Interviewer: The target is a Clan AA aspartic protease from Nostocales.

Target sequence: MIHGTVIGLQARMSLIILPPERSGVEIECVIDTGFEGFLTLPSSVIAALGLPYLININANLANNSSVETDVYLATVVWNGVERNIAALAMGRRPLIGTALLEDYHLSIDFCEGGTVLVDEIL

Starting minibinder: QRYLPDRRVEMAVARSGDRVLVRLRFTWRDASGREVVLLLELRMDLENYERQKAKLASLVRRN

In silico complex, binder last:
Amino acid sequence: MIHGTVIGLQARMSLIILPPERSGVEIECVIDTGFEGFLTLPSSVIAALGLPYLININANLANNSSVETDVYLATVVWNGVERNIAALAMGRRPLIGTALLEDYHLSIDFCEGGTVLVDEIL
Amino acid sequence: QRYLPDRRVEMAVARSGDRVLVRLRFTWRDASGREVVLLLELRMDLENYERQKAKLASLVRRN
Repeated sequence: MIHGTVIGLQARMSLIILPPERSGVEIECVIDTGFEGFLTLPSSVIAALGLPYLININANLANNSSVETDVYLATVVWNGVERNIAALAMGRRPLIGTALLEDYHLSIDFCEGGTVLVDEIL
Repeated sequence: QRYLPDRRVEMAVARSGDRVLVRLRFTWRDASGREVVLLLELRMDLENYERQKAKLASLVRRN
């Protein structure tokens, strides 16, 4: 079970990223159920952590707009387990998308200090 | 910029009308020598796919 907190009506949780050749770091993320990928990270964070580059691509969003982005490898600790995921270099804050939440139940109490819970659907 | 040395990329493309799904399977060895995999799925319209398919093919040929 993963715990987080609502701050400013954003469902926030910490994510541990394990960069190559460095100690793991804890990054605060916002859960965004409108983002269909795994993770977004600001380019400055990707550079600071030295995350490996995968590909530059242009993909369409659900509204048919297109987004060009660089994609990096992030090794994260998700529910106590290391996972290799794709991180998109975009935005000013890290976002957790529905690809990471697949097979998880998400519960959010939308009030200041409200509880965020992410737990496996078994 | 850091790269994954010796990574391999496999690509599968599925088309339904003017919608294209591209699946990229990245395989490399981690520091302990274990083979690891990342699957990346990309949704795009046909026009967008045609604009970048040479770039995608080039990625696969670097294996």

Designer: Every structure and outcome here is a prediction, with no measurement behind it.

Interviewer: Tell me whether the binder mutation L56F improves affinity.

Designer: Yes, predicted affinity improves. On the binder's helix, leucine only grazes target I55 and I57, while phenylalanine packs against I55. The larger ring probably reaches this hydrophobic patch better. This design becomes the template for further mutations.

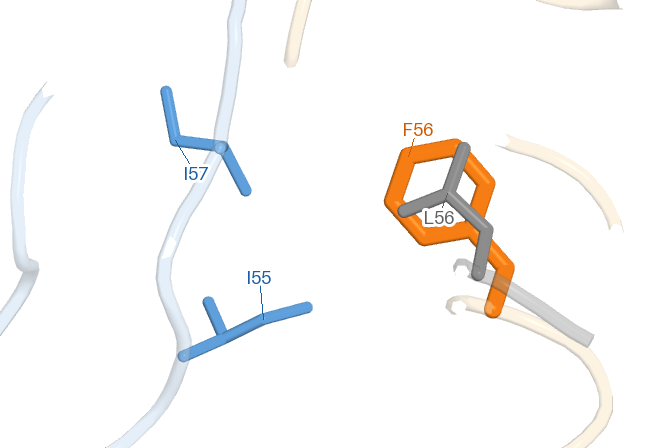
L56F beside target I55 and I57, with the old side chain gray, the new one orange and target residues blue. These views use one predicted model apiece and draw its polar contacts as dashes; the text follows the consensus of the predictions, so the two can differ.

Interviewer: Is L59A likely to gain or lose affinity?

Designer: Likely to gain. This helix position touches target I55 with either side chain, and binder F26 now meets I55 too. A smaller residue may let its neighbours settle closer. L59A joins the template.

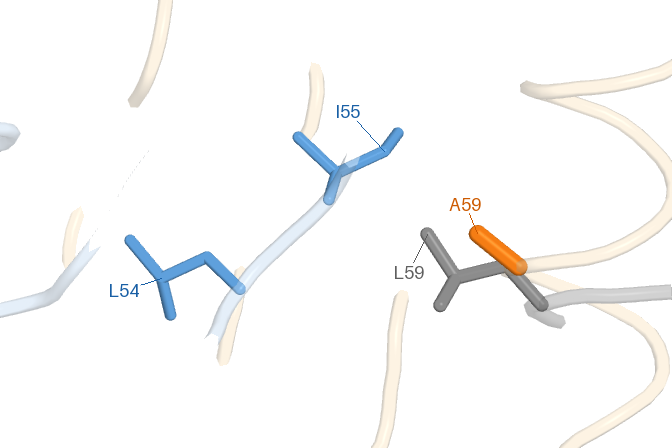
L59A beside target L54 and I55.

Interviewer: What verdict would you give R51Q?

Designer: Neutral; predicted binding is about flat. The helix arginine only brushes target N58 and S66, and glutamine makes no lasting contact, so there seems little to lose. The template stays.

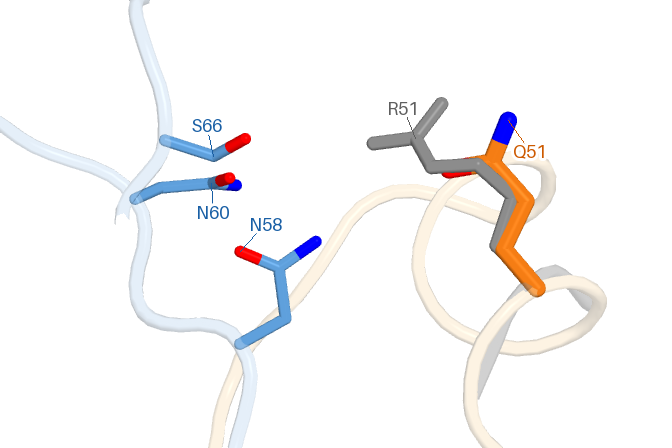
R51Q with target N58, N60 and S66.

Interviewer: Should I expect R2P to boost binding?

Designer: No, expect a decline. In the binder's opening loop, arginine lies against target P20 and P52, forms a salt bridge with E21 and hydrogen-bonds to the backbones of G50 and Y53. Proline merely rests on target G50 and L51. It lacks both the charge and the backbone NH, which probably explains the loss.

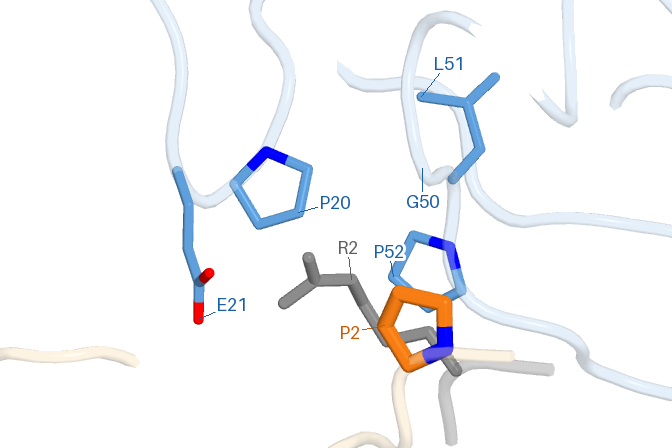
R2P with target P20, E21, G50, L51 and P52.

Interviewer: Does R62V damage binding?

Designer: It does; modelled binding suffers. The helix arginine skims target Y53, while valine has no stable contact. Elsewhere, some hydrogen bonds appear and some packing is lost, so the contacts give no clear cause.

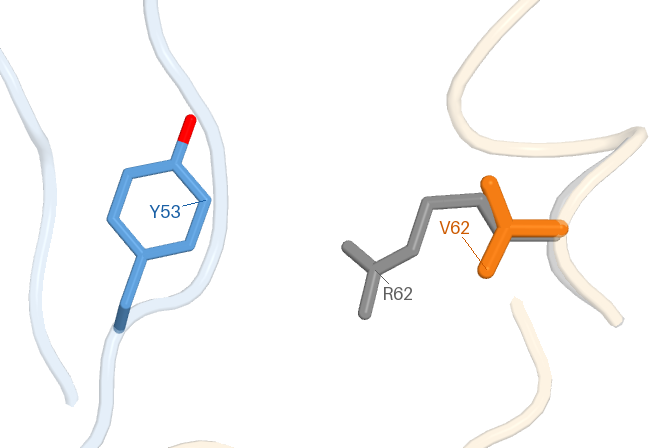
R62V near target Y53.

Interviewer: Tell me whether F56I improves affinity.

Designer: No, predicted affinity drops. Isoleucine hardly reaches target I55, where the ring sits snugly. Being hydrophobic is apparently not enough at this helix position without the size or shape to match.

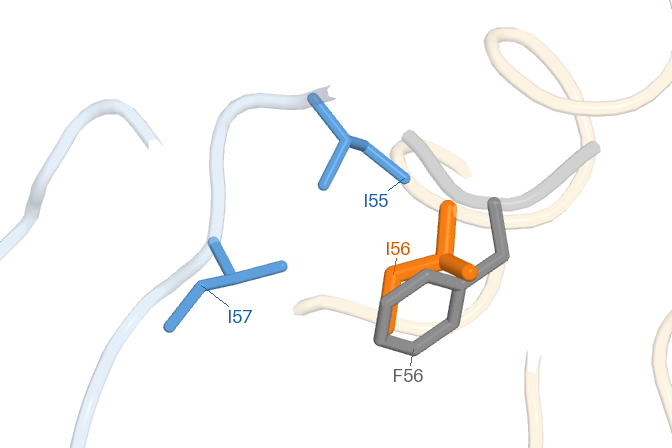
F56I beside target I55 and I57.

Interviewer: Is N48Q likely to gain or lose affinity?

Designer: Likely neither; computed affinity holds. Glutamine keeps this helix position's hydrogen bonds to target N60 and the N58 backbone. It also bonds to the N58 side chain, without evident benefit, so the template keeps asparagine.

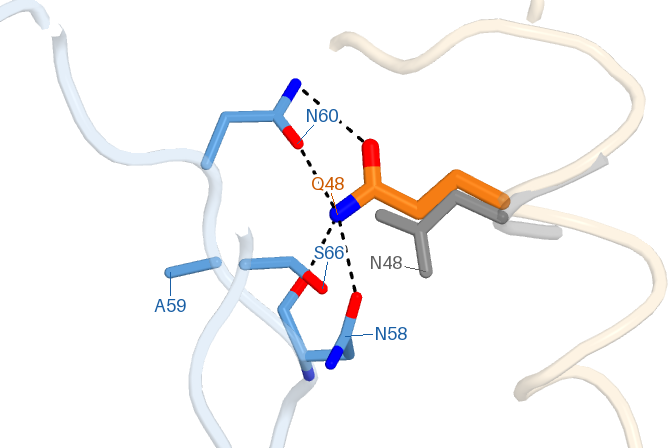
N48Q with target N58, A59, N60 and S66.

Interviewer: What is your verdict on L40Y?

Designer: Neutral; predicted binding is about level. On the binder's third strand, leucine lightly touches target I55, V71 and A86, while tyrosine packs against target F38, V71 and A86. The extra contact brings no clear gain, and leucine stays.

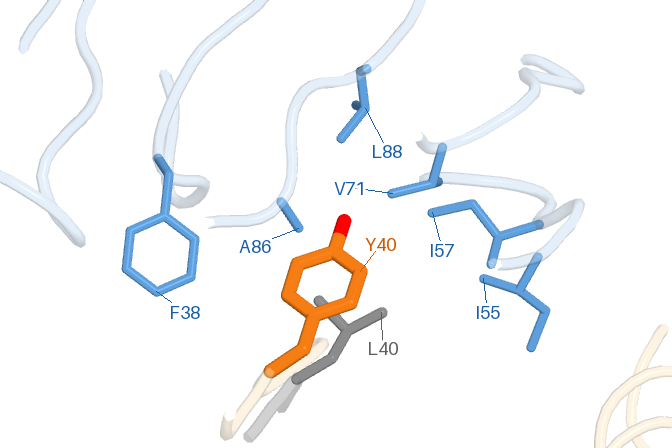
L40Y among target F38, I55, I57, V71, A86 and L88.

Interviewer: Should I expect a boost from F56R?

Designer: No, expect a steep decline. Phenylalanine packs against target I55, but with arginine the binder cannot be placed reliably. I infer that a charge is poorly tolerated against this hydrophobic patch.

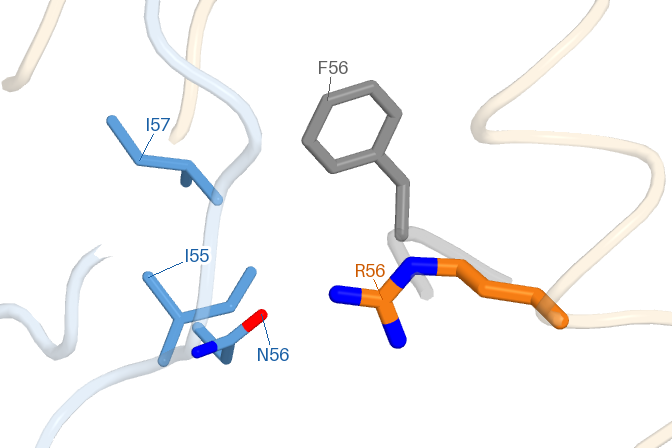
F56R laid onto the template's pose, with target I55, N56 and I57.

Interviewer: Assess whether F26K damages binding.

Designer: It does; predicted binding suffers badly. From the binder's second strand, phenylalanine covers target L54 and I55. The lysine design has no trustworthy docked arrangement, plausibly because it trades that nonpolar cover for a charge that is costly to bury.

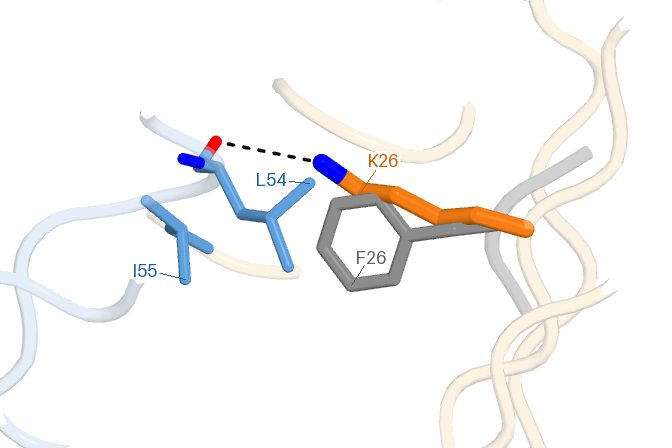
F26K with target L54 and I55.

Interviewer: Does N48V improve affinity?

Designer: No, computed affinity drops. Valine rests against target N58 and N60 without asparagine's hydrogen bonds. Its branching close to the backbone may fit this helix site poorly, though the contacts don't establish the cause.

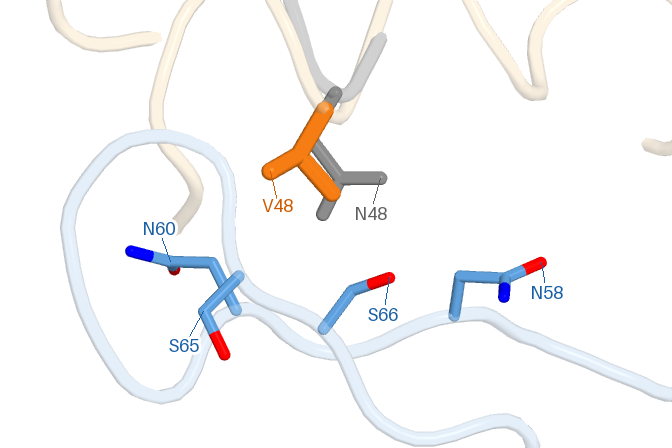
N48V with target N58, N60, S65 and S66.

Interviewer: Would V36Q gain or lose affinity?

Designer: It is predicted to gain. On the third strand, valine scarcely reaches target N84, whereas glutamine hydrogen-bonds to it. Binder V37 adds a backbone hydrogen bond to N84, and binder L38 trades target A86 for L54 and N84. The longer, polar side chain may help secure this stretch of strand. V36Q joins the template.

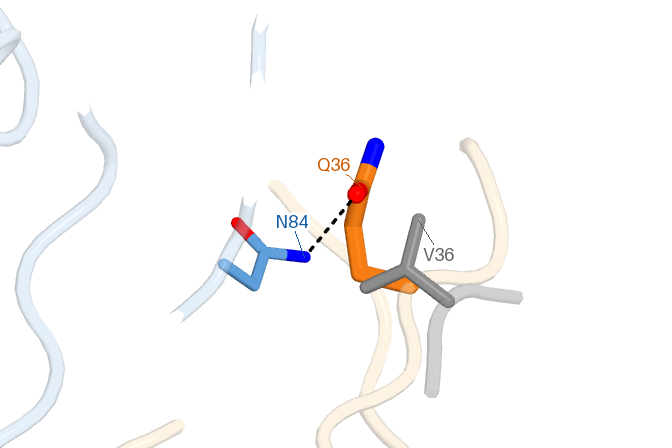
V36Q beside target N84.

Interviewer: What verdict does Q52R get?

Designer: Strongly unfavourable; predicted binding falls a long way. The helix glutamine lies against target N58 and hydrogen-bonds to its backbone. Arginine bonds to target N56 instead, touches I57 and N58, and forms a salt bridge with E68, while binder N48 also loses its bond to the N58 backbone. The longer side chain may disturb the fit despite its added contacts.

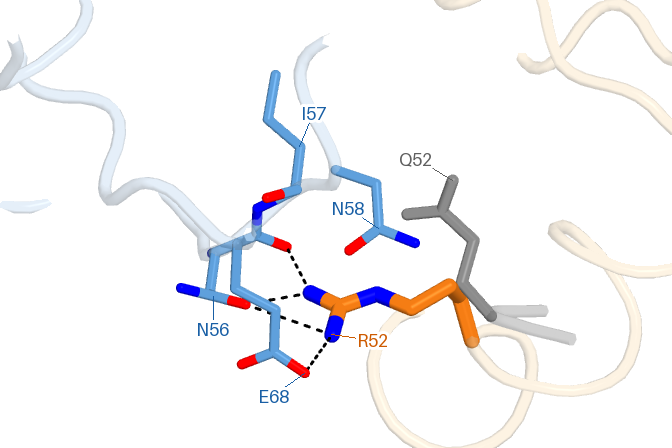
Q52R with target N56, I57, N58 and E68.

Interviewer: Should I expect L4F to boost binding?

Designer: No, expect a decline. Phenylalanine keeps this loop position's contacts with target P52 and L54 and adds L73. However, binder R2 loses its hold on target P20, P52 and the G50 backbone, suggesting that the ring displaces the loop.

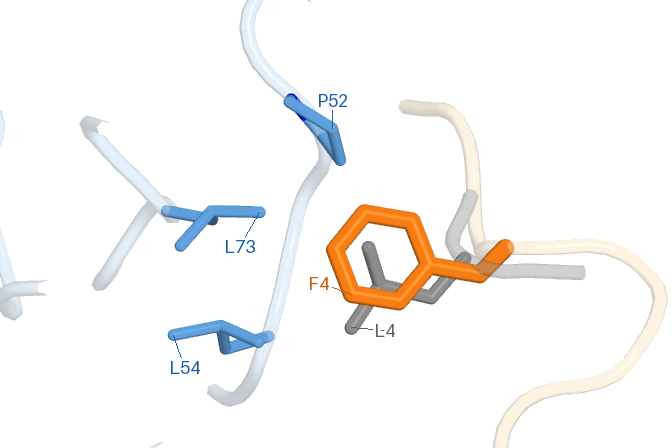
L4F with target P52, L54 and L73.

Interviewer: Does K55Y damage binding?

Designer: It does, severely, in the prediction. The helix lysine hydrogen-bonds to target N56 and pairs with the negative E68. Tyrosine engages N56 more extensively but loses the salt bridge, and binder F56 no longer packs against target I55. Both losses may contribute.

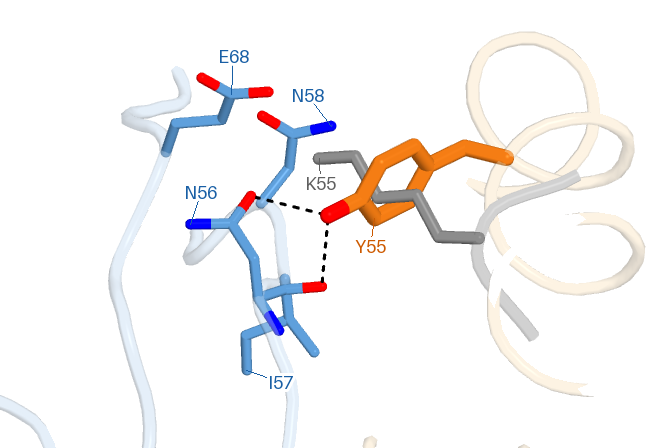
K55Y with target N56, I57, N58 and E68.

Interviewer: Tell me whether N48M improves affinity.

Designer: No, predicted affinity is about steady. Methionine replaces the hydrogen bonds to target N58 and N60 with packing against N58. Binder K55 gains a hydrogen bond to N58, which may compensate. The template is unchanged.

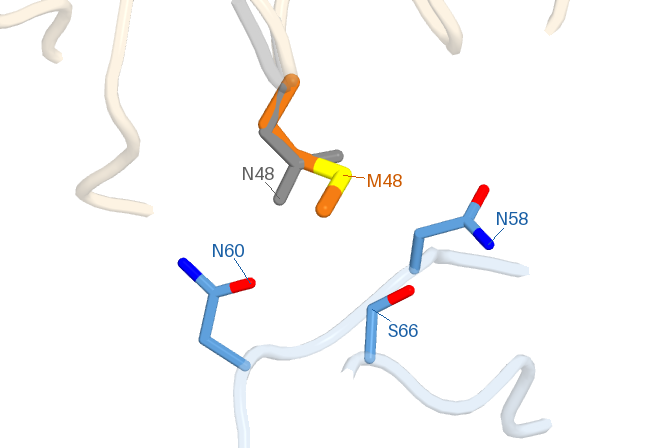
N48M with target N58, N60 and S66.

Interviewer: Is N48G likely to gain or lose affinity?

Designer: Likely neither; affinity is expected to hold. Glycine makes no lasting contact, and binder K55 again bonds to target N58. Asparagine stays, but its hydrogen bonds look dispensable, which points to shape as valine's problem.

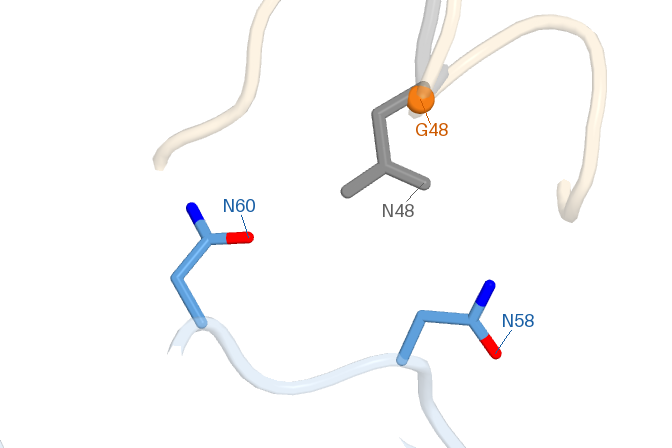
N48G with target N58 and N60.

Interviewer: What verdict would you give E35R?

Designer: Neutral; modelled binding is essentially flat. Neither side chain at this third-strand position holds a contact with the target, which probably explains why reversing the charge matters little. Glutamate stays.

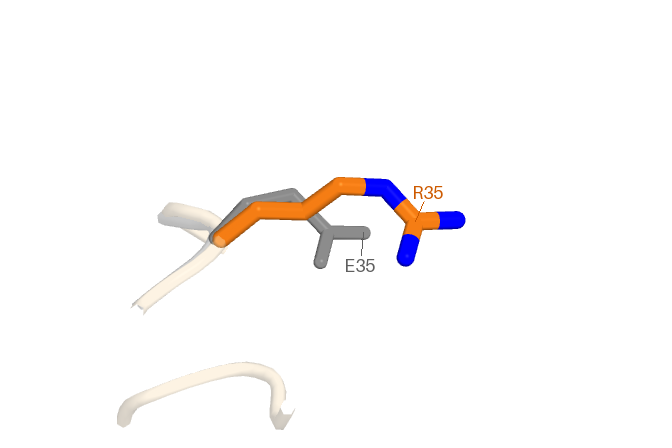
E35R, with no target residue close enough to be drawn.

Interviewer: Which design is best overall?

Designer: The template carrying L56F, L59A and V36Q. It is predicted to bind far better than the start, and its interface is modelled with confidence.

Final sequence: QRYLPDRRVEMAVARSGDRVLVRLRFTWRDASGREQVLLLELRMDLENYERQKAKFASAVRRN

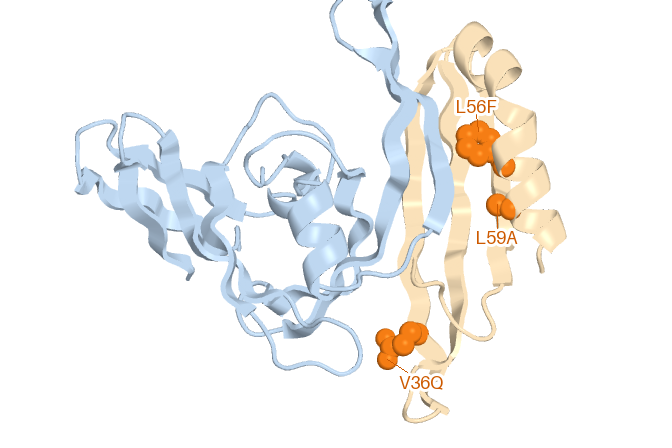
The final complex, with the target pale blue, the binder pale orange and side chains that differ from the start as orange spheres.

Interviewer: What does this target want from a binder?

Designer: The predictions favor nonpolar cover over target L54 and I55, from binder F26 and F56, with a small alanine nearby at 59. Around that patch they favor specific polar partners: binder Q36 for target N84, binder Q52 for the target's N58 backbone, and binder K55 for target N56 and E68. In the binder's opening loop, they favor R2 along target G50 to Y53, and leucine over a ring at 4.

On the binder, they argue against positive charge at 26 or 56, isoleucine at 56, proline at 2, arginine at 52, tyrosine at 55 and valine at 48 or 62. Positions 35, 40 and 51 tolerate the mutations tried, as does 48 apart from valine. Added contacts alone do not promise better predicted binding, especially when existing ones are lost.